# Tuning a minibinder against a MobA-like protein

The target is a MobA-like NTP transferase domain-containing protein from Actinomycetes.

Target sequence: MRRLNSTVVVVVGERAAEVVGSLGSLHNVRAVVRGDRDPAEVTEVVRRSGAMYVVHDADPLAEVARTWEAFFDGDEPTGGLEVAIERALSDLRADRAILPDYYVVLDPEDLPPTRRHWWMGVMAAAAPVRVVPAKASAPDVAEALSGLSAGRWWPQDLASWLRALPRTVPDQPLLT

Starting binder, our first baseline: MLSREERKERKKELRKRERELREEQDREMIELLYNGEKVNEEEFEEVMDRYDKKLEELKKEYR

This is the structural model for those sequences.
Amino acid sequence: MRRLNSTVVVVVGERAAEVVGSLGSLHNVRAVVRGDRDPAEVTEVVRRSGAMYVVHDADPLAEVARTWEAFFDGDEPTGGLEVAIERALSDLRADRAILPDYYVVLDPEDLPPTRRHWWMGVMAAAAPVRVVPAKASAPDVAEALSGLSAGRWWPQDLASWLRALPRTVPDQPLLT
Amino acid sequence: MLSREERKERKKELRKRERELREEQDREMIELLYNGEKVNEEEFEEVMDRYDKKLEELKKEYR
Repeated sequence: MRRLNSTVVVVVGERAAEVVGSLGSLHNVRAVVRGDRDPAEVTEVVRRSGAMYVVHDADPLAEVARTWEAFFDGDEPTGGLEVAIERALSDLRADRAILPDYYVVLDPEDLPPTRRHWWMGVMAAAAPVRVVPAKASAPDVAEALSGLSAGRWWPQDLASWLRALPRTVPDQPLLT
Repeated sequence: MLSREERKERKKELRKRERELREEQDREMIELLYNGEKVNEEEFEEVMDRYDKKLEELKKEYR
């Protein structure tokens, strides 16, 4: 089924749900706060929306990001990142998840260093025009939305790019 | 030839210095991304290339 011409935006950061919830009063924006819902339920709301912007906080790559952080910090159990990657790819293939057109990253300067590097050194390196910093406020995010252009640009071979993440972490912990 | 303990300590030092470089790179990337509509692809590539080179030079110090 062809998706409507909505621009899909995922908001990330500590206050993402609060900020997304505050966007609900804007015309042309469908704001969806995940709460306790299954991410697939959020995906269905996104898929059916006719709004110009669909903005939500259910990052389809959230598990990959968390396990990548643990891997980068040397805390991740063997194989955990690889499992997260394959789950994300399975969800995307099965339409239980939709990659956003853009990520809005709230207050990236205030993120923990490893989380900040995920957005600024990994995601932005792959798709810099798709990673948009903003202050954690509805007005600042609304302004960022107004500046977004049409189109999408992700690594052409997403599966290969995701599967390479364990090999591209430069300061992996030493094994004794 | 370095001892096992000396090699372990050098690798910890390298990891610390790599993290410091990544933090510097990330701060520059944040500034570019806040100006993203005004910043062209070459400026992103320049930052990434410059820090890739710094990292490679750093790794050579610990070989």

Every structure and every effect on binding described here comes from a computational prediction, not a measurement.

## Along the binder's first helix

The binder's I30 nestles against target residues P108, E109, R116 and M120. Does I30→N bring stronger binding than the baseline? No, predicted binding weakens sharply, and the mutant cannot be placed reliably on the target. Asparagine's polar amide is probably a poor match for the proline ring and methionine lining this spot.

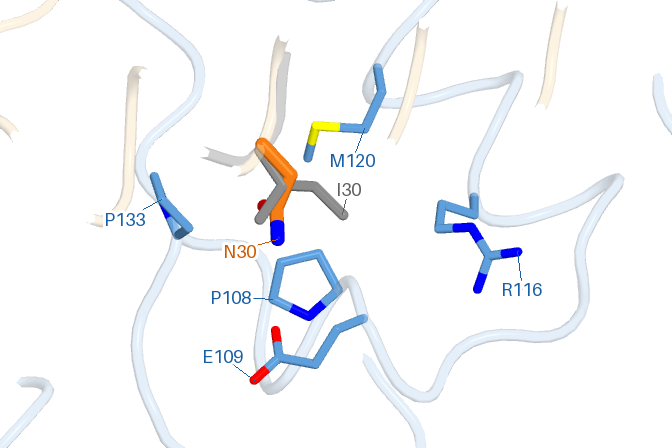
I30→N laid onto the baseline pose, with the old side chain gray, the new one orange, and target residues including P108, E109, R116 and M120 blue. Here and below, any dashes link polar atoms that lie close in one sampled model; the text counts only contacts that most of the models share.

Binder D26 hydrogen-bonds to the target's H117 and rests against M120, while binder R4 grazes target T176 and binder K12 has no steady partner. How does a mutant with R4→T, K12→S and D26→N compare? It falls far short in predicted affinity, with no dependable bound structure. Losing the charge beside H117 is a plausible cause, though the three changes cannot be separated.

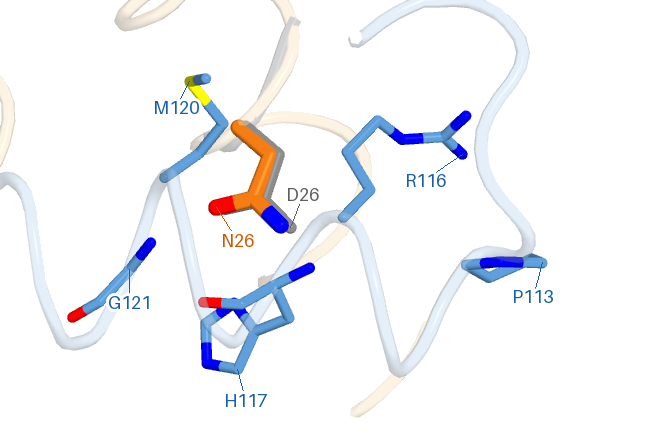
D26→N laid onto the baseline pose, near target R116, H117 and M120.

What happens to affinity when I30→K replaces the isoleucine lying against target P108, E109, R116 and M120? Predicted affinity falls steeply, and the binder's placement becomes uncertain. Lysine could in principle pair with E109, but burying a positive charge beside R116 and M120 likely costs more than it returns.

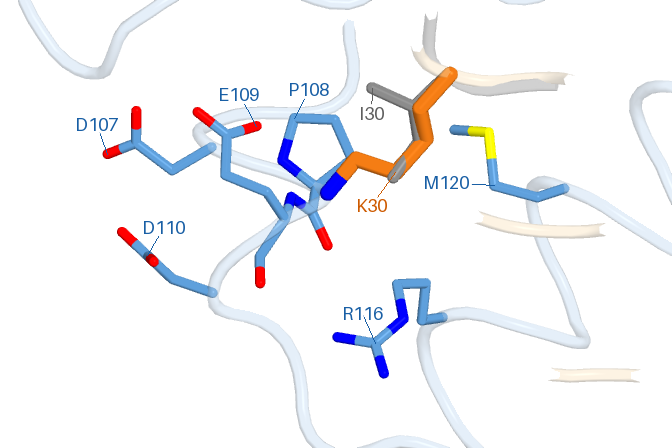
I30→K laid onto the baseline pose, among target P108, E109, R116 and M120.

Binder R15 hydrogen-bonds to the backbone of target F72, while K59, on the binder's second helix, makes no lasting contact. Do R15→G and K59→R strengthen binding? No, modelled binding weakens. G15 only brushes target Q172, and R59 stays off the interface. Glycine removes the side chain and tends to loosen helices, which may explain the loss.

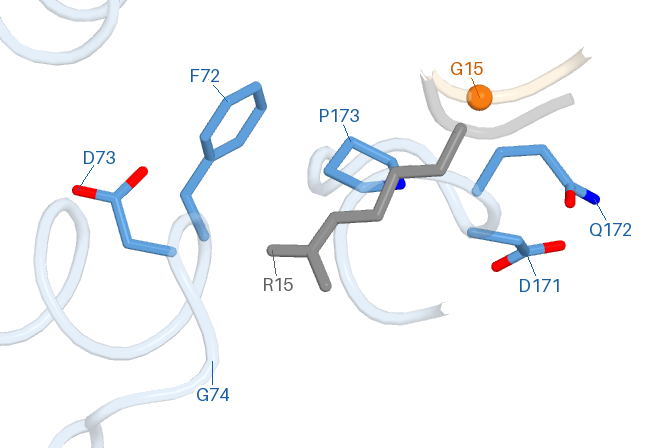
R15→G beside target F72, D73 and Q172.

## The second helix and the face it shares with the first

F44, on the binder's second helix, leans on target P128. How does F44→V compare with the baseline? It outperforms it by a wide margin in predicted affinity and becomes the new baseline.

V44 still touches P128, and contacts appear elsewhere: binder M29 with target A124, binder Y34 with target A134, and binder V39 with target V129. Binder L33 gives up its contact with P128. The likely lesson is that the bulky ring keeps the binder from settling fully, and a smaller side chain lets its neighbours reach the surface.

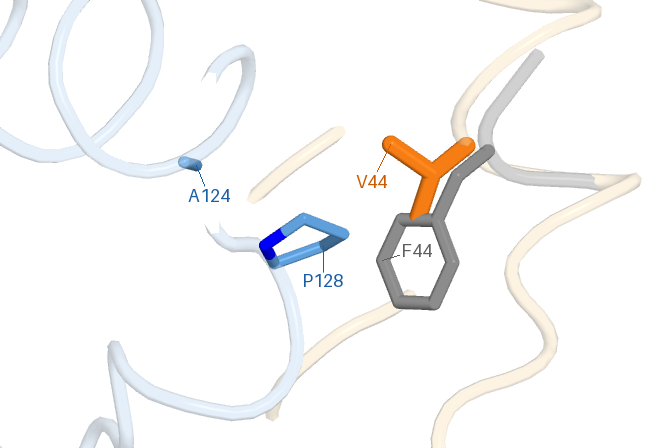
F44→V next to target A124 and P128.

Binder R15 now lies against target Q172 and P173, and binder R22 against target H117 and P170. Binder E41 touches target V129 and forms a salt bridge with target R152. What happens with R15→Q, R22→M and E41→K? Computed affinity holds steady, so the baseline stays. On the target, M22 meets F72 and H117, and K41 meets P128. Q15 disengages, and binder V39 loses V129. Either the salt bridge matters little or methionine's nonpolar contacts offset its loss.

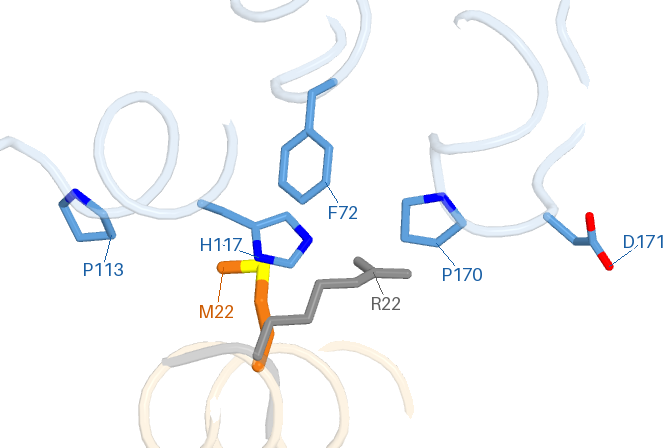
R22→M near target F72, H117 and P170.

Binder D26 hydrogen-bonds to both the side chain and backbone of target H117. Binder R15 touches target Q172 and P173, and binder M48 touches target A125. Do R15→E, D26→V and M48→W tighten binding? No, predicted binding is much weaker, and no trustworthy pose emerges. Valine cannot make aspartate's hydrogen bonds, but the charge reversal or the large tryptophan could also be responsible.

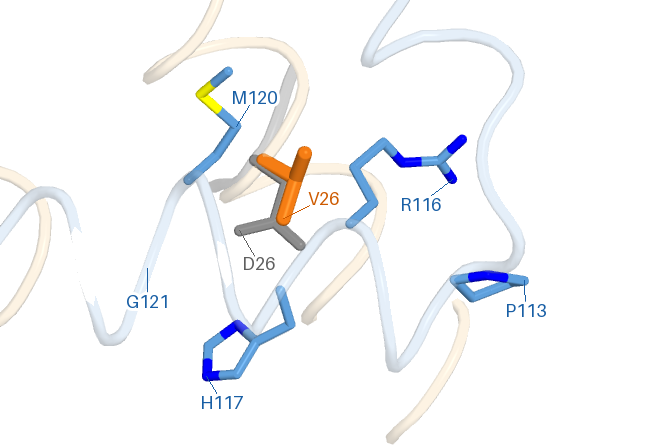
D26→V facing target R116, H117 and M120.

Binder I30 sits among target P108, E109, R116 and M120, whereas binder K11 skims target L174 and binder R4 has no regular contact. How does the mutant with R4→T, K11→F and I30→W fare? Its expected affinity is far below the baseline's, and its position on the target is unresolved. Tryptophan may be too big for the isoleucine's space, although it is not tested alone.

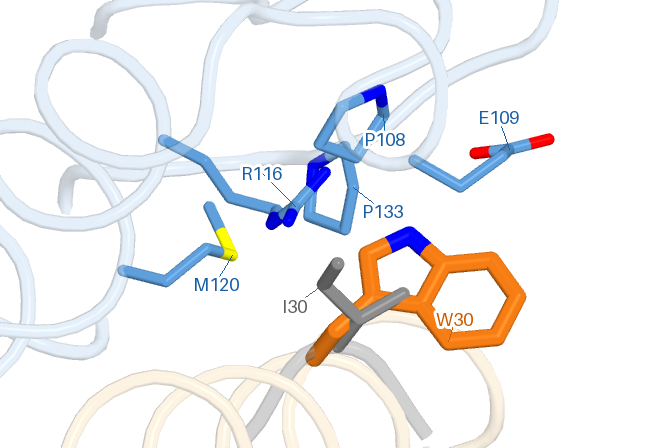
I30→W among target P108, E109, R116, M120 and P133.

What happens when V44→F restores the ring against target P128, alongside R4→N at a position away from the target? Predicted affinity drops a long way. N4 stays clear, F44 touches P128, and binder L33 regains that proline. However, binder Y34 loses target A134, and binder V39 and E41 lose target V129. This largely reverses the earlier gains, supporting the idea that position 44 needs to be small.

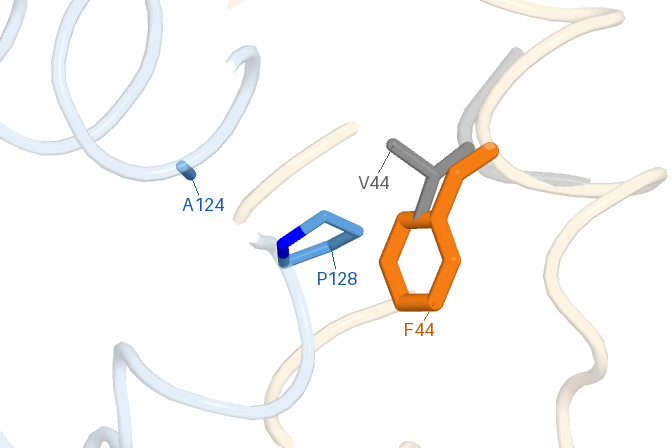
V44→F next to target A124 and P128.

## Around the rim

Binder Y34 hydrogen-bonds to target E109 and lies across P108, P133 and A134, while binder R4 remains unengaged. Do R4→K and Y34→R bring stronger binding? No, modelled binding matches the baseline, which is kept. R34 forms a salt bridge with E109 and still touches P133, and K4 finds no partner. Binder M29 and L33 lose target A124 and M120, respectively. The new charge pair may compensate for the lost packing.

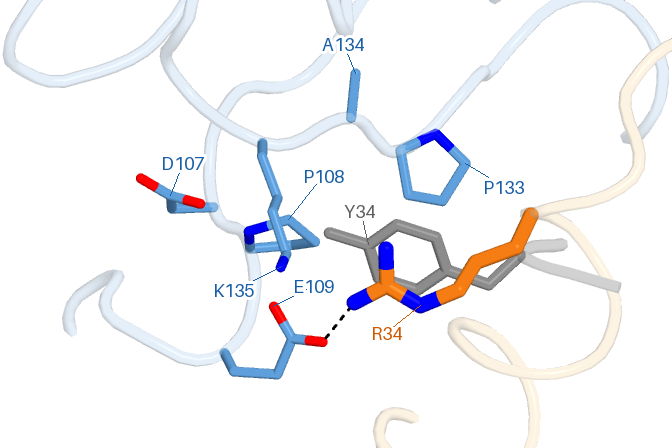
Y34→R near target P108, E109, P133 and A134.

Binder K8 touches target T176, binder R22 touches target H117 and P170, and binder E41 meets target V129 and R152. How does a mutant with K8→I, R22→V and E41→Y compare? It falls far short in predicted affinity and has no reliable docked arrangement. Short, branched valine may lack the reach needed at position 22, but the contacts cannot single out a cause.

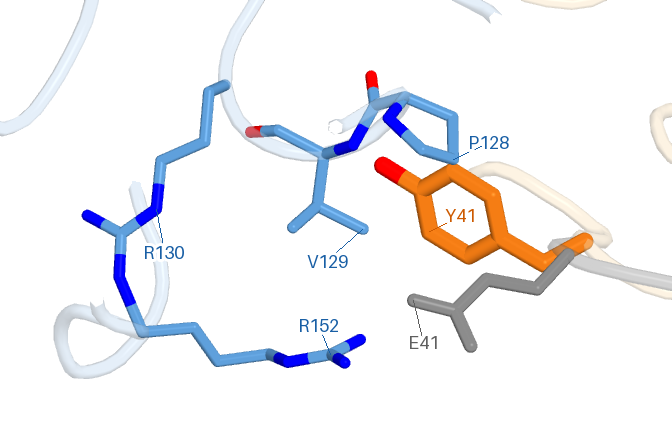
E41→Y laid onto the baseline pose, near target P128, V129 and R152.

V39, in the binder's loop, touches target P128 and V129, and binder V44 also touches P128. What do V39→S and V44→A do to affinity? It is predicted to hold steady, and neither change is kept. A44 still reaches P128, while S39 only grazes V129. Binder Y34 adds packing against target E109, and binder M29 loses target A124. A very small side chain seems sufficient at position 44.

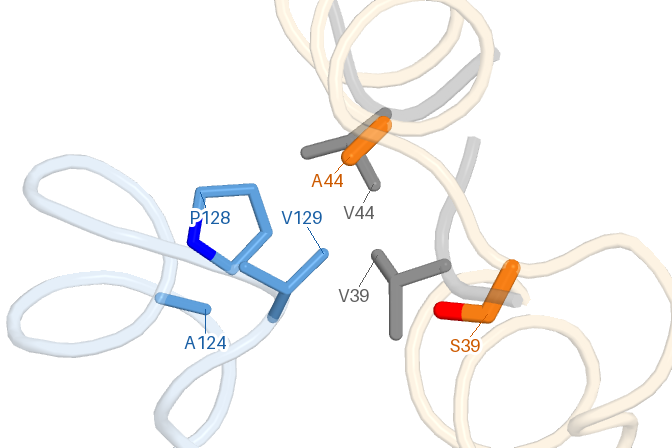
V44→A and V39→S beside target A124, P128 and V129.

Does R15→K improve on the arginine resting against target Q172 and P173? No, computed binding is about the same, and the baseline stands. K15 makes only glancing contact with target F72 and D73, which suggests that the arginine's particular contacts contribute little.

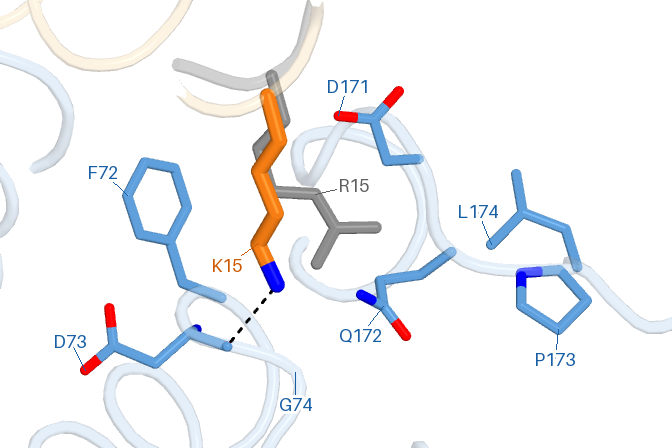
R15→K near target F72, D73, Q172 and P173.

## The surface around target H117, M120 and P128

Binder R22 lies against target H117 and P170, while binder R27 has no steady contact. How does the mutant with R22→Y and R27→Y compare? It outperforms the baseline in predicted affinity, and both changes carry forward.

Y22 keeps the old partners and adds target F72. Y27 lies against target E109 and R116 and hydrogen-bonds to the E109 backbone, while binder E23 gains a salt bridge to R116. The rings may cover the surface better, and removing positive charge near R116 may help too. Neither change can take the credit alone.

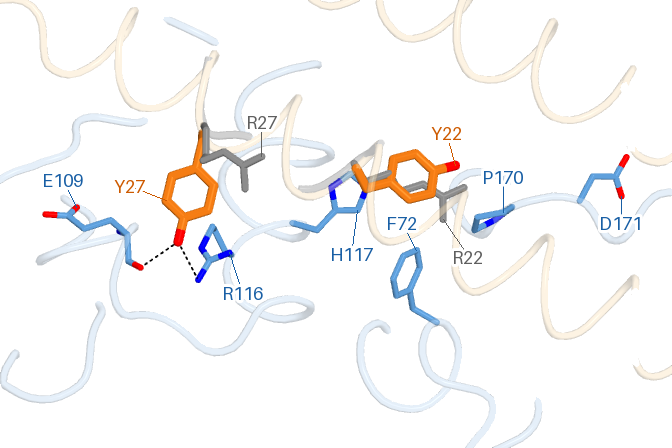
R22→Y and R27→Y with target F72, E109, R116, H117 and P170.

Binder E23 pairs with target R116, binder M29 touches target M120, and binder M48 touches target A125. What happens with E23→D, M29→I and M48→F? Predicted affinity rises, and this mutant becomes the baseline.

D23 and I29 keep their predecessors' partners, while F48 spreads over target G121, A124 and A125. Binder L33 gains target V131, binder Y34 gains a hydrogen bond to target E109, and binder V39 loses target P128. Glycine and alanine leave a shallow surface that plausibly suits a flat ring, though the other changes may contribute.

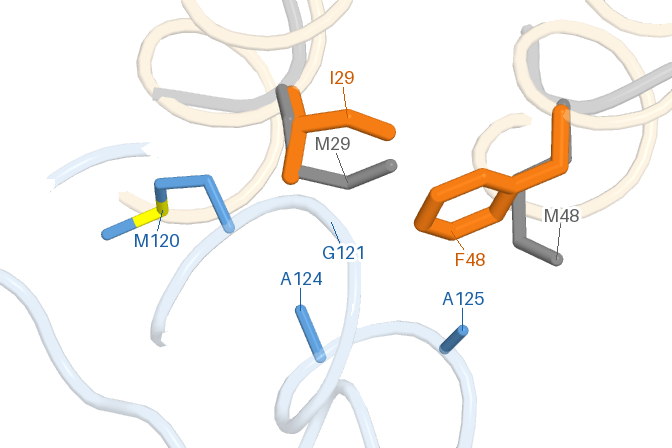
M48→F and M29→I against target M120, G121, A124 and A125.

Binder I30 still contacts target P108, E109, R116 and M120, and binder L2 is off the interface. Do L2→N and I30→L strengthen binding? No, predicted binding is level, so the baseline stays. L30 trades R116 for target P133, and N2 remains unengaged. Unlike asparagine, lysine or tryptophan, leucine preserves both size and nonpolar character, which is probably what this site requires.

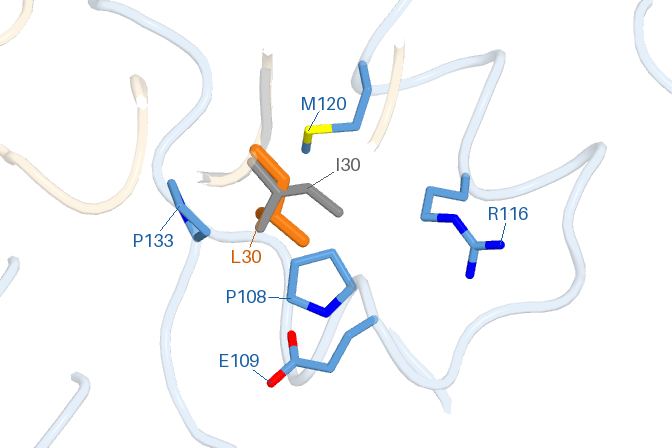
I30→L among target P108, E109, R116, M120 and P133.

Binder L33 touches target M120, P128, V131 and P133, next to the site that binder I30 fills. How does a mutant with I30→L and L33→N compare? It falls short of the baseline in modelled affinity.

L30 touches target P108, M120 and P133. N33 keeps P133 and hydrogen-bonds to the P128 backbone, and binder R15 and N35 gain hydrogen bonds to the target backbone. Binder Y27 loses its hydrogen bond to target R116, and binder E37 leaves target G147. Since the previous mutant tolerates I30→L, L33→N is the likely culprit: added hydrogen bonds apparently cannot replace leucine's nonpolar packing.

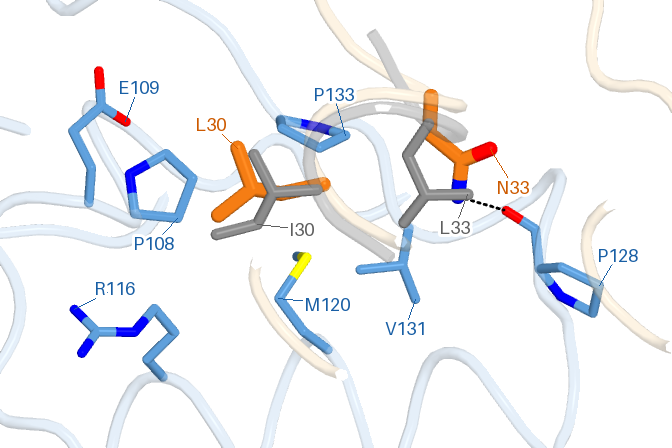
I30→L and L33→N with target P108, M120, P128, V131 and P133.

Binder Y22 rests on target F72, H117 and P170, and binder Y27 hydrogen-bonds to target E109 and R116. What happens with Y22→F and Y27→L? Expected affinity holds steady, and the tyrosines stay. F22 keeps the same partners, so the hydroxyl looks dispensable. L27 touches only R116, binder D23 loses its salt bridge, and binder Y34 adds packing against E109. The lost polar links appear not to be essential.

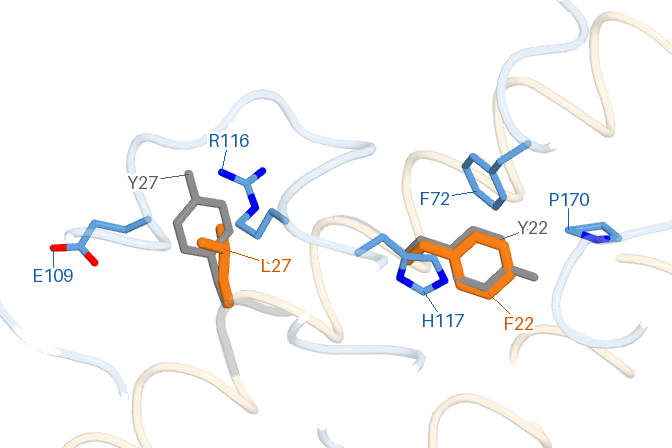
Y22→F and Y27→L with target F72, E109, R116, H117 and P170.

Binder E41 lies against target P128 and V129. Does E41→K bring stronger binding? No, predicted binding matches the baseline, and the change is dropped. K41 keeps only P128. The hydrogen bond to the target's F72 backbone passes from binder R19 to R15, and binder E37 loses target G147. Charge at position 41 seems to matter little.

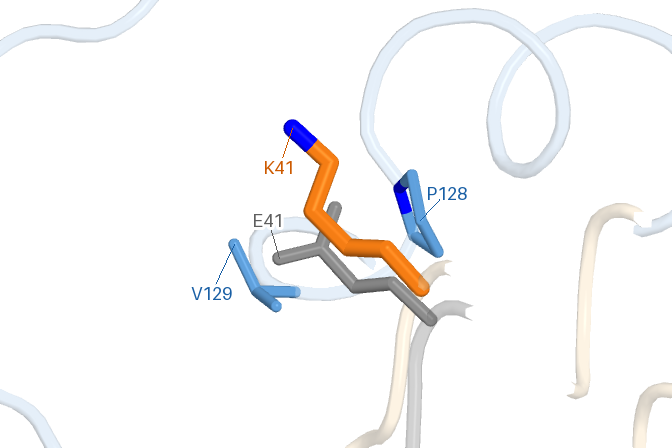
E41→K beside target P128 and V129.

## The whole interface

The best design carries R22→Y, E23→D, R27→Y, M29→I, F44→V and M48→F. It is predicted to bind far better than the starting binder, and its interface is modelled with confidence.

Its sequence: MLSREERKERKKELRKRERELYDEQDYEIIELLYNGEKVNEEEVEEVFDRYDKKLEELKKEYR

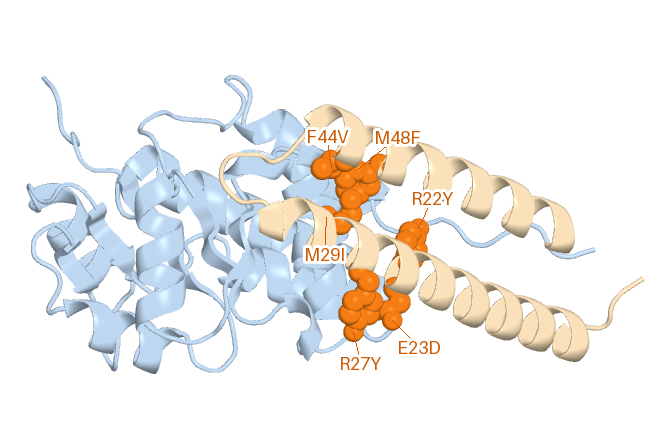
The final complex, with the target pale blue, the binder pale orange and the side chains that differ from the start as orange spheres.

The predictions favor a core of medium-sized nonpolar side chains: isoleucine or leucine at binder position 30 and leucine at 33, covering the target's P108, M120 and P133. Beside them, binder D26 hydrogen-bonds to target H117 and looks worth preserving, although it is only ever replaced alongside other changes.

Around that core, they favor an aromatic ring at binder position 22 against target F72, H117 and P170, and tyrosine or leucine at 27 beside target R116. On the second helix, the clearest gain comes from a small residue at 44 facing target P128. Phenylalanine at 48, over the target's glycine and alanines, is part of another favorable combination. Binder positions 15, 34 and 41 accept some variety.

The predictions argue against polar or charged residues at 30, asparagine at 33 and phenylalanine at 44. With less certainty, they also discourage tryptophan at 30, valine at 22 and glycine at 15. Overall, they reward a well-fitted nonpolar surface more consistently than extra hydrogen bonds or salt bridges.